# Side-chain requirements for a minibinder against a Pseudonocardia subtilisin inhibitor domain

The surface covered by the binder consisted mostly of loops, with a short stretch of strand, on a subtilisin inhibitor domain-containing protein from Pseudonocardia. The binder was a three-helix miniprotein of 93 residues. All structures and binding effects described here, however plausible, were computed and not measured.

Target sequence: MVAGSTAADPAAFGDVAAFTSPTGNIACRVDGGEARCDVRNRQWTAEGIDGCTDPGLVVGRAGGARASCDGVPAPTDGTALGYDTHVTRGDVTCVSRRTGVECRDAASGHGFSAARASYRLY

Starting binder: SAEALLDIIQKINAQKIQQQTNQAINRAIRRAASGQISAAQARRKIRRIRRNARKAFKSLRRDFKKARKKLRRLIRSGASPSALQHLINKMRE

Co-folded model of the target and the binder:
Amino acid sequence: MVAGSTAADPAAFGDVAAFTSPTGNIACRVDGGEARCDVRNRQWTAEGIDGCTDPGLVVGRAGGARASCDGVPAPTDGTALGYDTHVTRGDVTCVSRRTGVECRDAASGHGFSAARASYRLY
Amino acid sequence: SAEALLDIIQKINAQKIQQQTNQAINRAIRRAASGQISAAQARRKIRRIRRNARKAFKSLRRDFKKARKKLRRLIRSGASPSALQHLINKMRE
């Protein structure tokens, strides 16, 4: 986390490809330079995922962050990623906070935040 | 108290739903202004966005009603502070 953040820099958790938020509400995978997170209990929908069986938020090097109906859902039995910790795999870093998971691709600067009440794509 | 925390989180989550809704509407307006979509397409998107917001607020009320019932059951059964915190965390995530 860069200087100027209002949240403490997250501690490195380790090199895991599949993880969840501590309660399991958010399940994620970082694989092949791409992060995907699925929110089990969400209040929102996004353009392109209306009616999806397994919607997710995705970010990688190519194309910006997006909501997607496609692809393999994130495993729901991944390791719980403690609050205020992160995983980095290649250029992708995902941070677990009490308010959700944020994943960012450092090469492109694109990312998403995933939570029950809201999401962001940038 | 744990019940007071759920009330606060519900208000915060409602604010996030409203902010996300407003942002989605503004994006549709900007896309129409730039010619990426027609004005008619933007109006249809905005109607859908508003319908989805109404569904989200209804789901928010239902989920927090269920969470309050679960919290009360956990308290009655003598559940640990960590079990109560888990429920609070789940609603905040």

Helix 1 of the binder lay along target residues Ala117 to Tyr119, and helix 2 passed target Gln43, Thr45 and Glu47. Helix 3 and the terminal Glu93 met target Ser21, Thr23, Tyr83, Arg98 and Arg116. Each mutant was made from, and compared with, the best design so far, termed the incumbent. Below, residues belong to the binder unless assigned to the target.

## The C-terminus and helix 2

Tyrosine in place of Lys45, with leucine in place of Glu93, was a large predicted loss for binding. Lys45 had formed a salt bridge with target Glu47, and Glu93 had hydrogen-bonded to target Ser21, Thr23 and Tyr83. The mutant could not be placed reliably, perhaps because tyrosine lacks the charge and leucine the polar group that those interactions require.

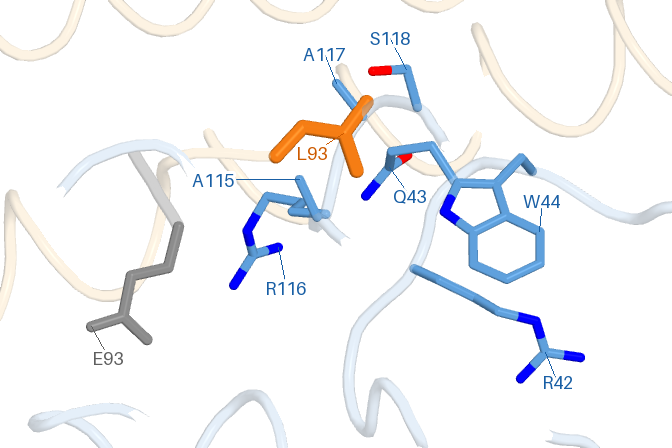
Leucine (new, orange) in place of Glu93 (old, gray), with the mutant laid onto the incumbent's pose and target residues, including Gln43 and Arg116, in blue. Here and below, any dashes link polar atoms that lie close in one sampled model; a bond that most other predictions lack is treated as absent in the text.

The effect of glycine in place of Lys45, methionine of Ala56, valine of Leu60 and glutamine of Asp63 was to reduce predicted binding greatly. Met56 reached target Trp44, and Gln63 hydrogen-bonded to target Arg42, Gln43 and Arg116. However, the salt bridges to target Glu47 and Arg116 disappeared, along with some helix 1 packing. The new neutral contacts apparently could not compensate.

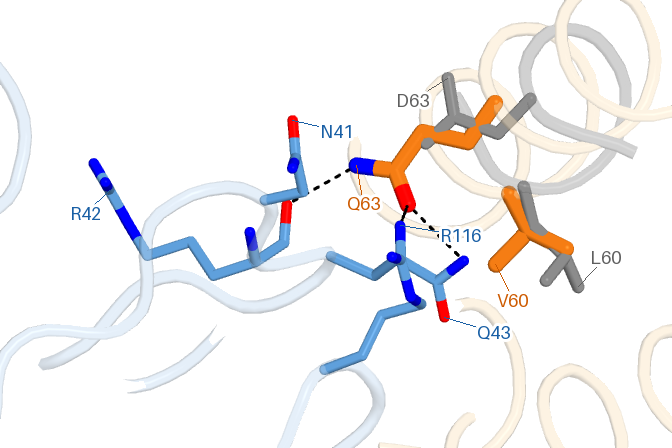
Glutamine in place of Asp63 and valine in place of Leu60, with target Asn41, Arg42, Gln43 and Arg116.

When tyrosine was introduced in place of Asn13, glutamate of Arg48, methionine of Leu60 and asparagine of His86, the modelled complex was far weaker. Asn13 had rested against target Ala117, and His86 against target Thr23. Tyrosine may have been too bulky there, but no dependable structure emerged to single out a cause.

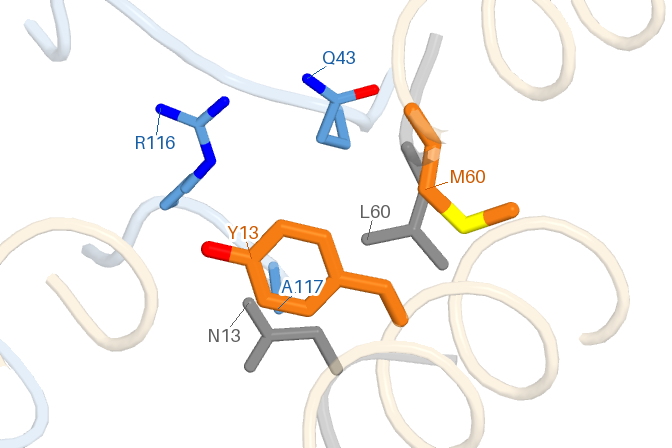
Tyrosine in place of Asn13 and methionine in place of Leu60, with target Gln43, Arg116 and Ala117.

With arginine in place of Ala56, threonine of Ser59, lysine of Leu60 and methionine of Arg92, affinity was estimated to be far below the incumbent's. Ala56, Ser59 and Leu60 had all contacted target Gln43. Long cationic side chains might have crowded that residue, although the mutant's position remained uncertain.

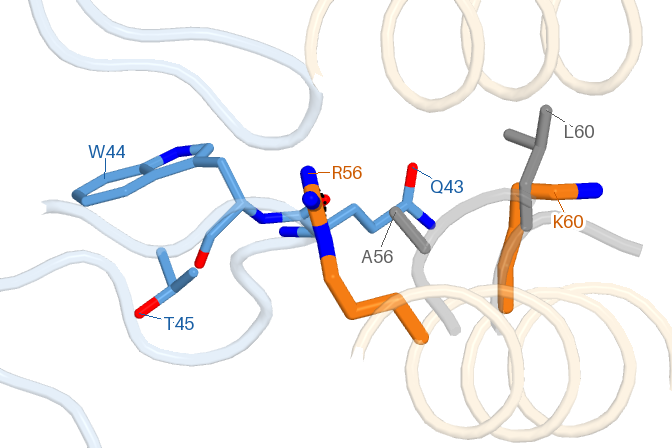
Arginine in place of Ala56 and lysine in place of Leu60, with target Gln43, Trp44 and Thr45.

## Helix 1 and the surroundings of target Arg116

In our computational screen, threonine in place of Ile17, aspartate of Gln20, histidine of Leu60 and tryptophan of Lys90 were predicted to weaken binding. Trp90 added contacts with target Asn25 and Asn41, but Thr17 lost the packing against target Gln43. The shorter Asp20 also lacked glutamine's hydrogen bond to the backbone of target Tyr119. Losses along helix 1 may have outweighed the added aromatic surface.

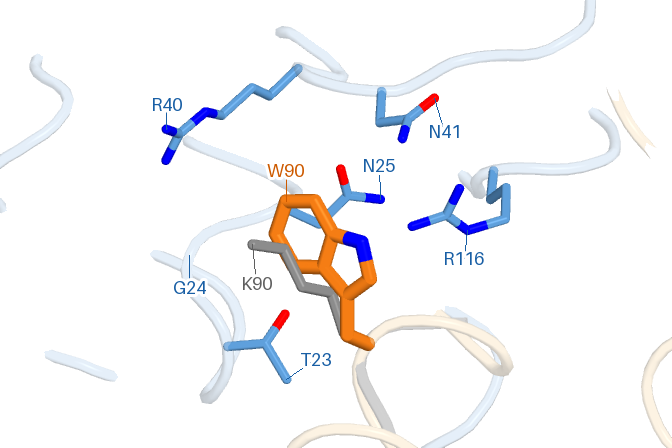
Tryptophan in place of Lys90, with target Thr23, Asn25, Asn41 and Arg116.

Per the model, arginine in place of both Lys16 and Gln23 moved binding upward, and this mutant became the incumbent. Lys16 had simply leaned against target Ala117. Arg16 kept that contact and added hydrogen bonds to target Ser118 and the backbone of target Thr99, as its branched guanidinium group allows. Position 23, previously without a steady contact, now brought a like charge near target Arg120, while Glu93 gained a backbone hydrogen bond with target Arg98. Arg16 seemed the likelier contributor, but neither substitution was tested alone.

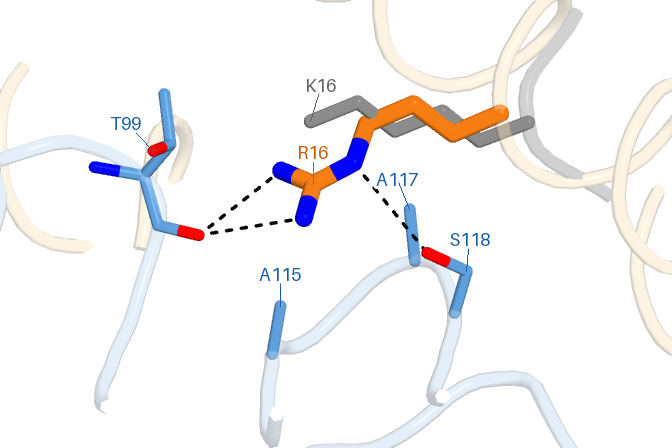
Arginine in place of Lys16, with target Thr99, Ala115, Ala117 and Ser118.

Leucine in place of Gln20 and Lys90, with alanine in place of Leu60 and Asp63, was a large loss for predicted binding. The binder adopted another pose, with Ala63 against target Tyr83 and Arg98. Removing the polar links from Gln20 to target Tyr119, and from Asp63 to target Gln43 and Arg116, probably left less to fix its orientation.

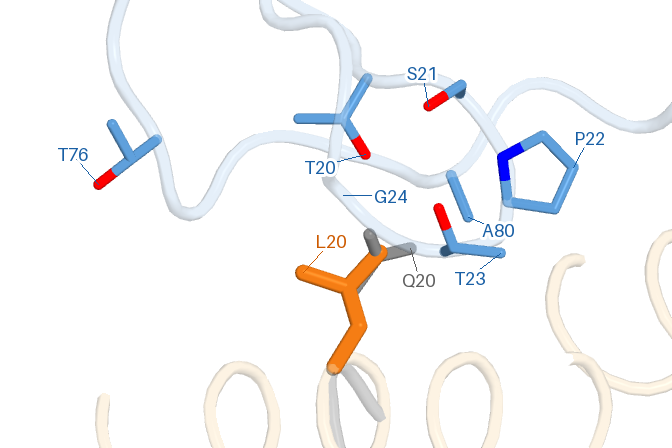
Leucine in place of Gln20, with the old binder laid onto the new pose near target Gly24 and Ala80.

What histidine in place of Arg48, leucine of Ala56, tyrosine of Leu60 and glutamate of Lys90 did to computed binding was reduce it sharply. No trustworthy arrangement was found. Ala56 and Leu60 had both lain against target Gln43, so enlarging them together may have obstructed helix 2.

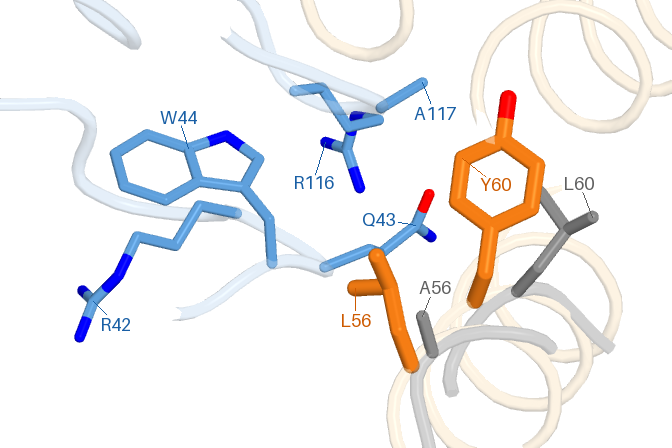
Leucine in place of Ala56 and tyrosine in place of Leu60, laid onto the incumbent's pose near target Gln43 and Trp44.

With phenylalanine in place of Arg16 and leucine in place of Ser59, the predicted complex was much weaker. Phe16 still touched target Ala117 and Ser118, but its ring could not supply arginine's hydrogen bonds. Leu59 settled against target Gln43, while helix 2 lost its contacts with target Thr45 and Glu47. Either substitution could have been responsible.

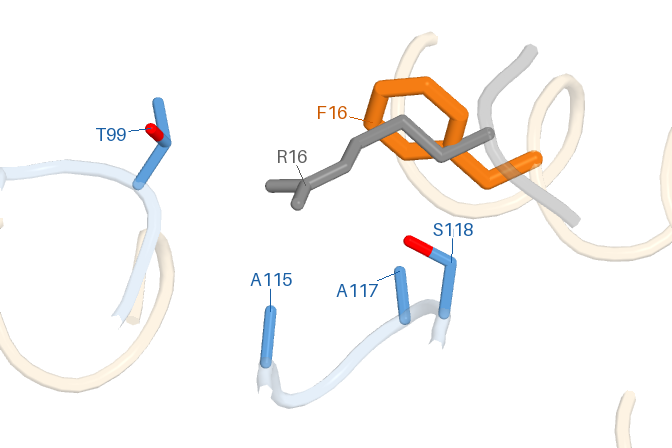
Phenylalanine in place of Arg16, with target Thr99, Ala117 and Ser118.

## The end of helix 3 and the flanking helices

For histidine in place of Arg48 and Asn52, leucine of Met91 and lysine of Glu93, estimated affinity was much lower than the incumbent's. The binder lay differently, and none of the new residues held a steady contact. Lysine plausibly failed to suit the target hydroxyl groups that had surrounded the Glu93 carboxylate, though its effect was not isolated.

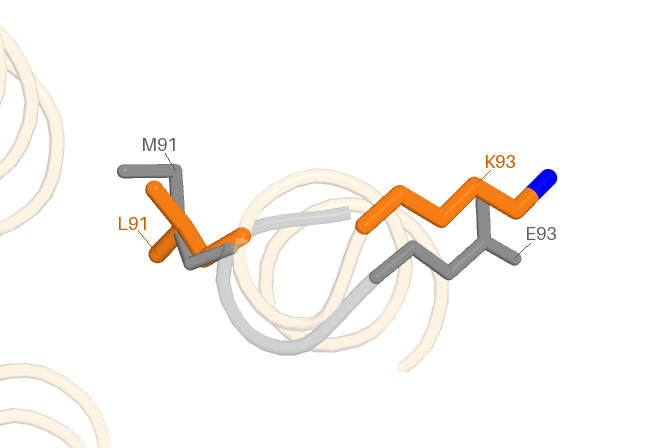
Lysine in place of Glu93 and leucine in place of Met91, with the old binder laid onto the new pose and no target residue close enough to draw.

Glutamate in place of Asp63, with glutamine in place of Met91, was predicted to weaken binding. Despite keeping the charge, Glu63 lost the salt bridge to target Arg116 and the hydrogen bond to target Gln43. Gln91 only grazed that arginine, against which methionine had rested. Side-chain length therefore appeared to matter at position 63, although the lost methionine contact may also have contributed.

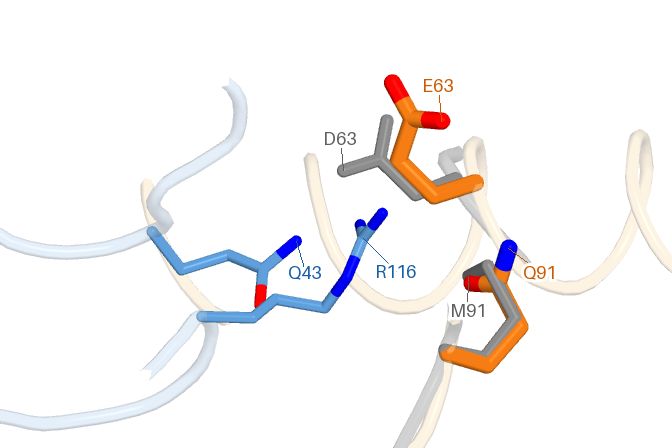
Glutamate in place of Asp63 and glutamine in place of Met91, with target Gln43 and Arg116.

After proline was put in place of Lys11, methionine of Gln20, asparagine of Leu60 and aspartate of Asn89, modelled binding rose, and all four substitutions passed into the incumbent. Met20 gave up glutamine's hydrogen bond but extended its packing to target Trp44, a suitable neighbour for a flexible, nonpolar side chain. Arg23 now bonded to the backbone of target Tyr119 instead. Asp89 stayed against target Tyr83 and turned a hydrogen bond with target Arg98 into a salt bridge. Pro11 and Asn60 made little or no contact, which pointed to positions 20 and 89 without proving the role of either.

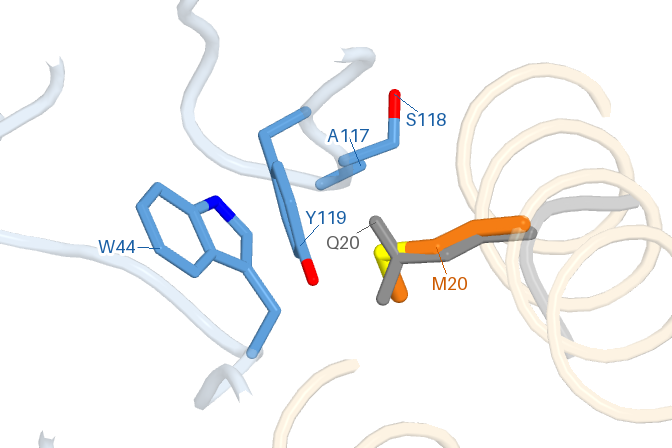
Methionine in place of Gln20, with target Trp44, Ala117, Ser118 and Tyr119.

Lysine in place of Arg23, with aspartate in place of Glu93, was a predicted loss for binding. Lys23 remained near the like charge of target Arg120 but no longer lay against it or bonded to target Tyr119. Asp93 kept hydrogen bonds to the target's Thr23 and Tyr83 side chains, but lost those to its Ser21 and its Thr23 backbone. Preserving charge was apparently insufficient when reach and shape changed.

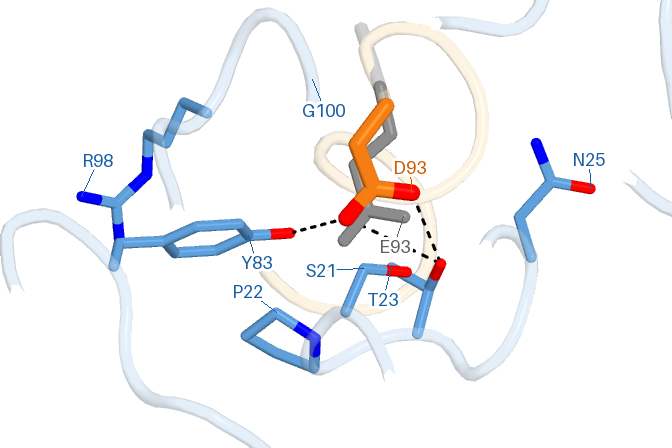
Aspartate in place of Glu93, with target Ser21, Thr23, Asn25 and Tyr83.

## The helical face at target Ala117 and Gln43, and the C-terminus

The effect of leucine in place of Ile17 and arginine in place of Lys45 was a steep reduction in predicted binding. The binder shifted: Asn13, Arg16 and residue 17 all left target Ala117, and Arg45 did not retain the salt bridge to target Glu47. New contacts with target Gln43, Thr45 and Asp50 seemingly did not offset this. One or both positions probably depended on exact side-chain shape.

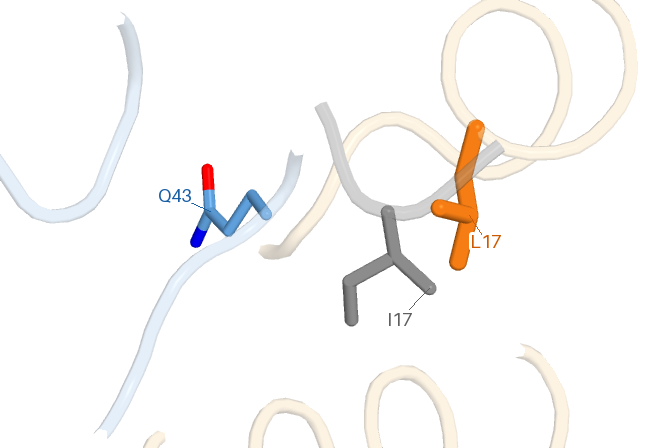
Leucine in place of Ile17, with the old binder laid onto the new pose near target Gln43.

When serine was introduced in place of Asn13, asparagine of Asp63, tyrosine of Met91 and arginine of Glu93, the computed complex was far weaker. The pose changed, and none of these positions stayed engaged. A reasonable inference was that the binder could not spare both the carboxylate facing target Arg116 and the one facing target Ser21, Thr23 and Tyr83.

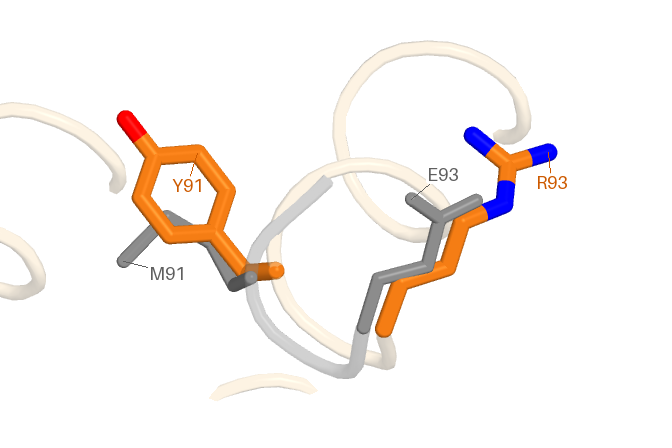
Arginine in place of Glu93 and tyrosine in place of Met91, with the old binder laid onto the new pose and no target residue within drawing range.

With valine in place of Ile17 and asparagine in place of Glu93, affinity was estimated to be far lower than the incumbent's. The binder was repositioned, and neither new residue held on to the target. Valine offered less surface to target Ala117, and the shorter, neutral asparagine was probably a poor substitute in glutamate's hydrogen-bond network.

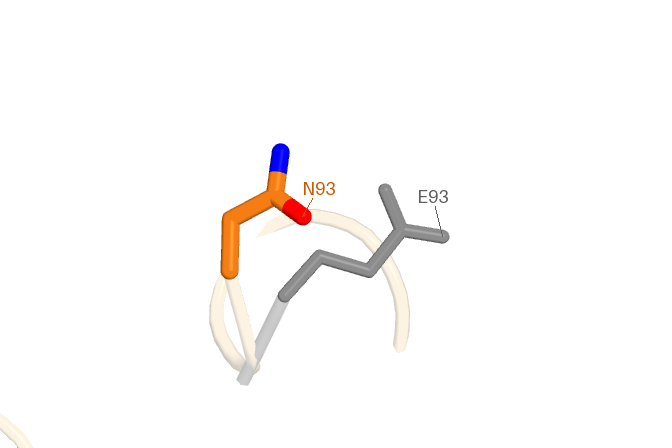
Asparagine in place of Glu93, with the old binder laid onto the new pose and no target residue near enough to show.

In the screen, alanine in place of Met20, glutamine of Asn60, tyrosine of His86 and leucine of Arg92 were predicted to weaken binding. Ala20 no longer reached target Trp44 or Tyr119, and the hydrogen bonds from Arg16 to target Ser118 and from Arg23 to target Tyr119 vanished. Tyr86 gained a bond to the backbone of target Thr23, and Arg48 a salt bridge with target Glu47, but the loosening of helix 1 appeared to dominate.

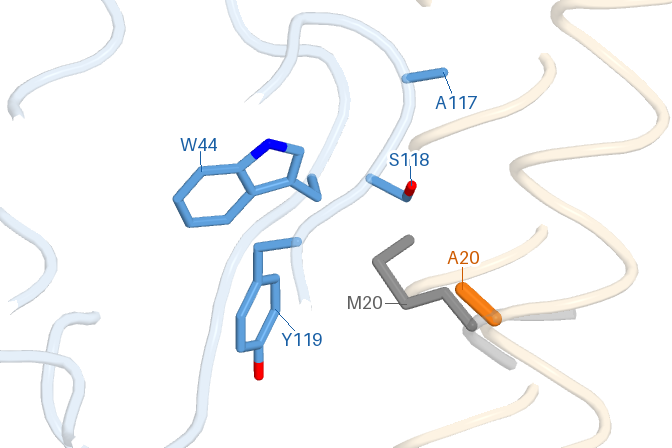
Alanine in place of Met20, with target Trp44, Ser118 and Tyr119.

Per the model, tyrosine in place of Ile17, arginine of Lys45 and tryptophan of both Asn60 and Met91 moved binding sharply downward. Ile17 had fitted against target Ala117, and Met91 against target Arg116. The large rings may have overfilled this region, but without a reliable structure the contacts could not explain the result.

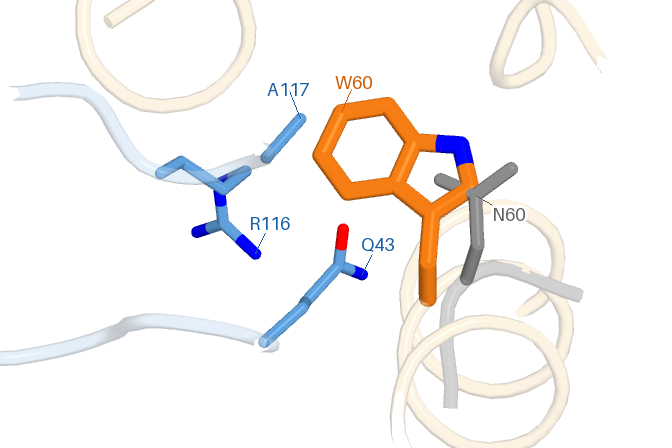
Tryptophan in place of Asn60, laid onto the incumbent's pose near target Gln43, Arg116 and Ala117.

Phenylalanine in place of Ile17, with glutamate in place of Asp63, was a large predicted loss for binding, and the mutant's placement was unresolved. Glu63 had earlier failed to reproduce aspartate's bonds to target Gln43 and Arg116. The greater loss here suggested an added cost from a ring beside target Ala117, although the two mutants also differed elsewhere.

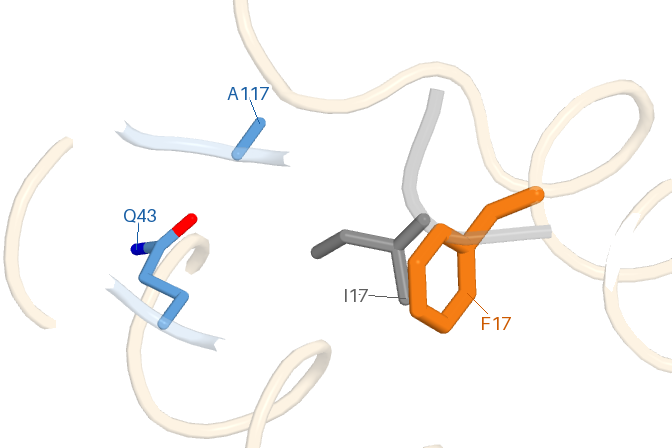
Phenylalanine in place of Ile17, laid onto the incumbent's pose near target Gln43 and Ala117.

## The interface as a whole

The best design carried Pro11, Arg16, Met20, Arg23, Asn60 and Asp89. It was predicted to bind better than the starting design, and its interface was modelled with confidence.

Final binder: SAEALLDIIQPINAQRIQQMTNRAINRAIRRAASGQISAAQARRKIRRIRRNARKAFKSNRRDFKKARKKLRRLIRSGASPSALQHLIDKMRE

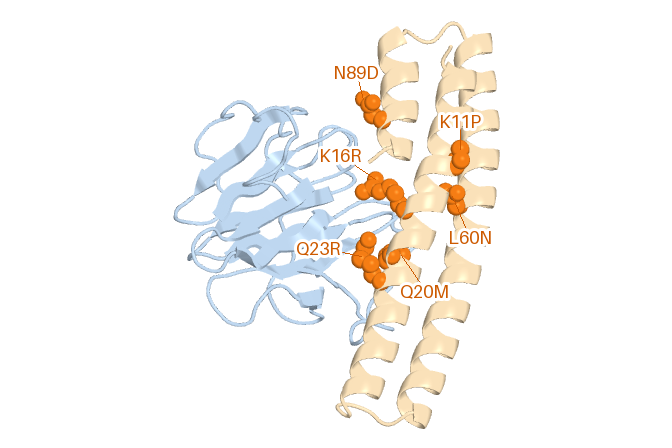
The final complex, with the target pale blue, the binder pale orange and side chains that differ from the start as orange spheres.

On helix 1, the predictions favored arginine at position 16 for hydrogen bonds to target Thr99 and Ser118, and isoleucine at 17 against target Ala117. They also favored methionine at 20 against target Trp44 and Tyr119, with arginine at 23 bonding to that tyrosine's backbone. Elsewhere they favored well-placed charges: Lys45 opposite target Glu47, Asp63 opposite target Arg116, Asp89 opposite target Arg98, and Glu93 among the hydroxyls of target Ser21, Thr23 and Tyr83. A small Ala56 beside target Gln43 and a flexible Met91 against target Arg116 added packing.

Because substitutions always came in groups, these preferences remained inferences. The predictions disfavored mutants that removed the acids at 63 or 93, replaced Ile17, or added bulk around target Gln43. Even mutants with only conservative exchanges fared worse, suggesting that this surface called for side chains matched in length and shape as well as charge.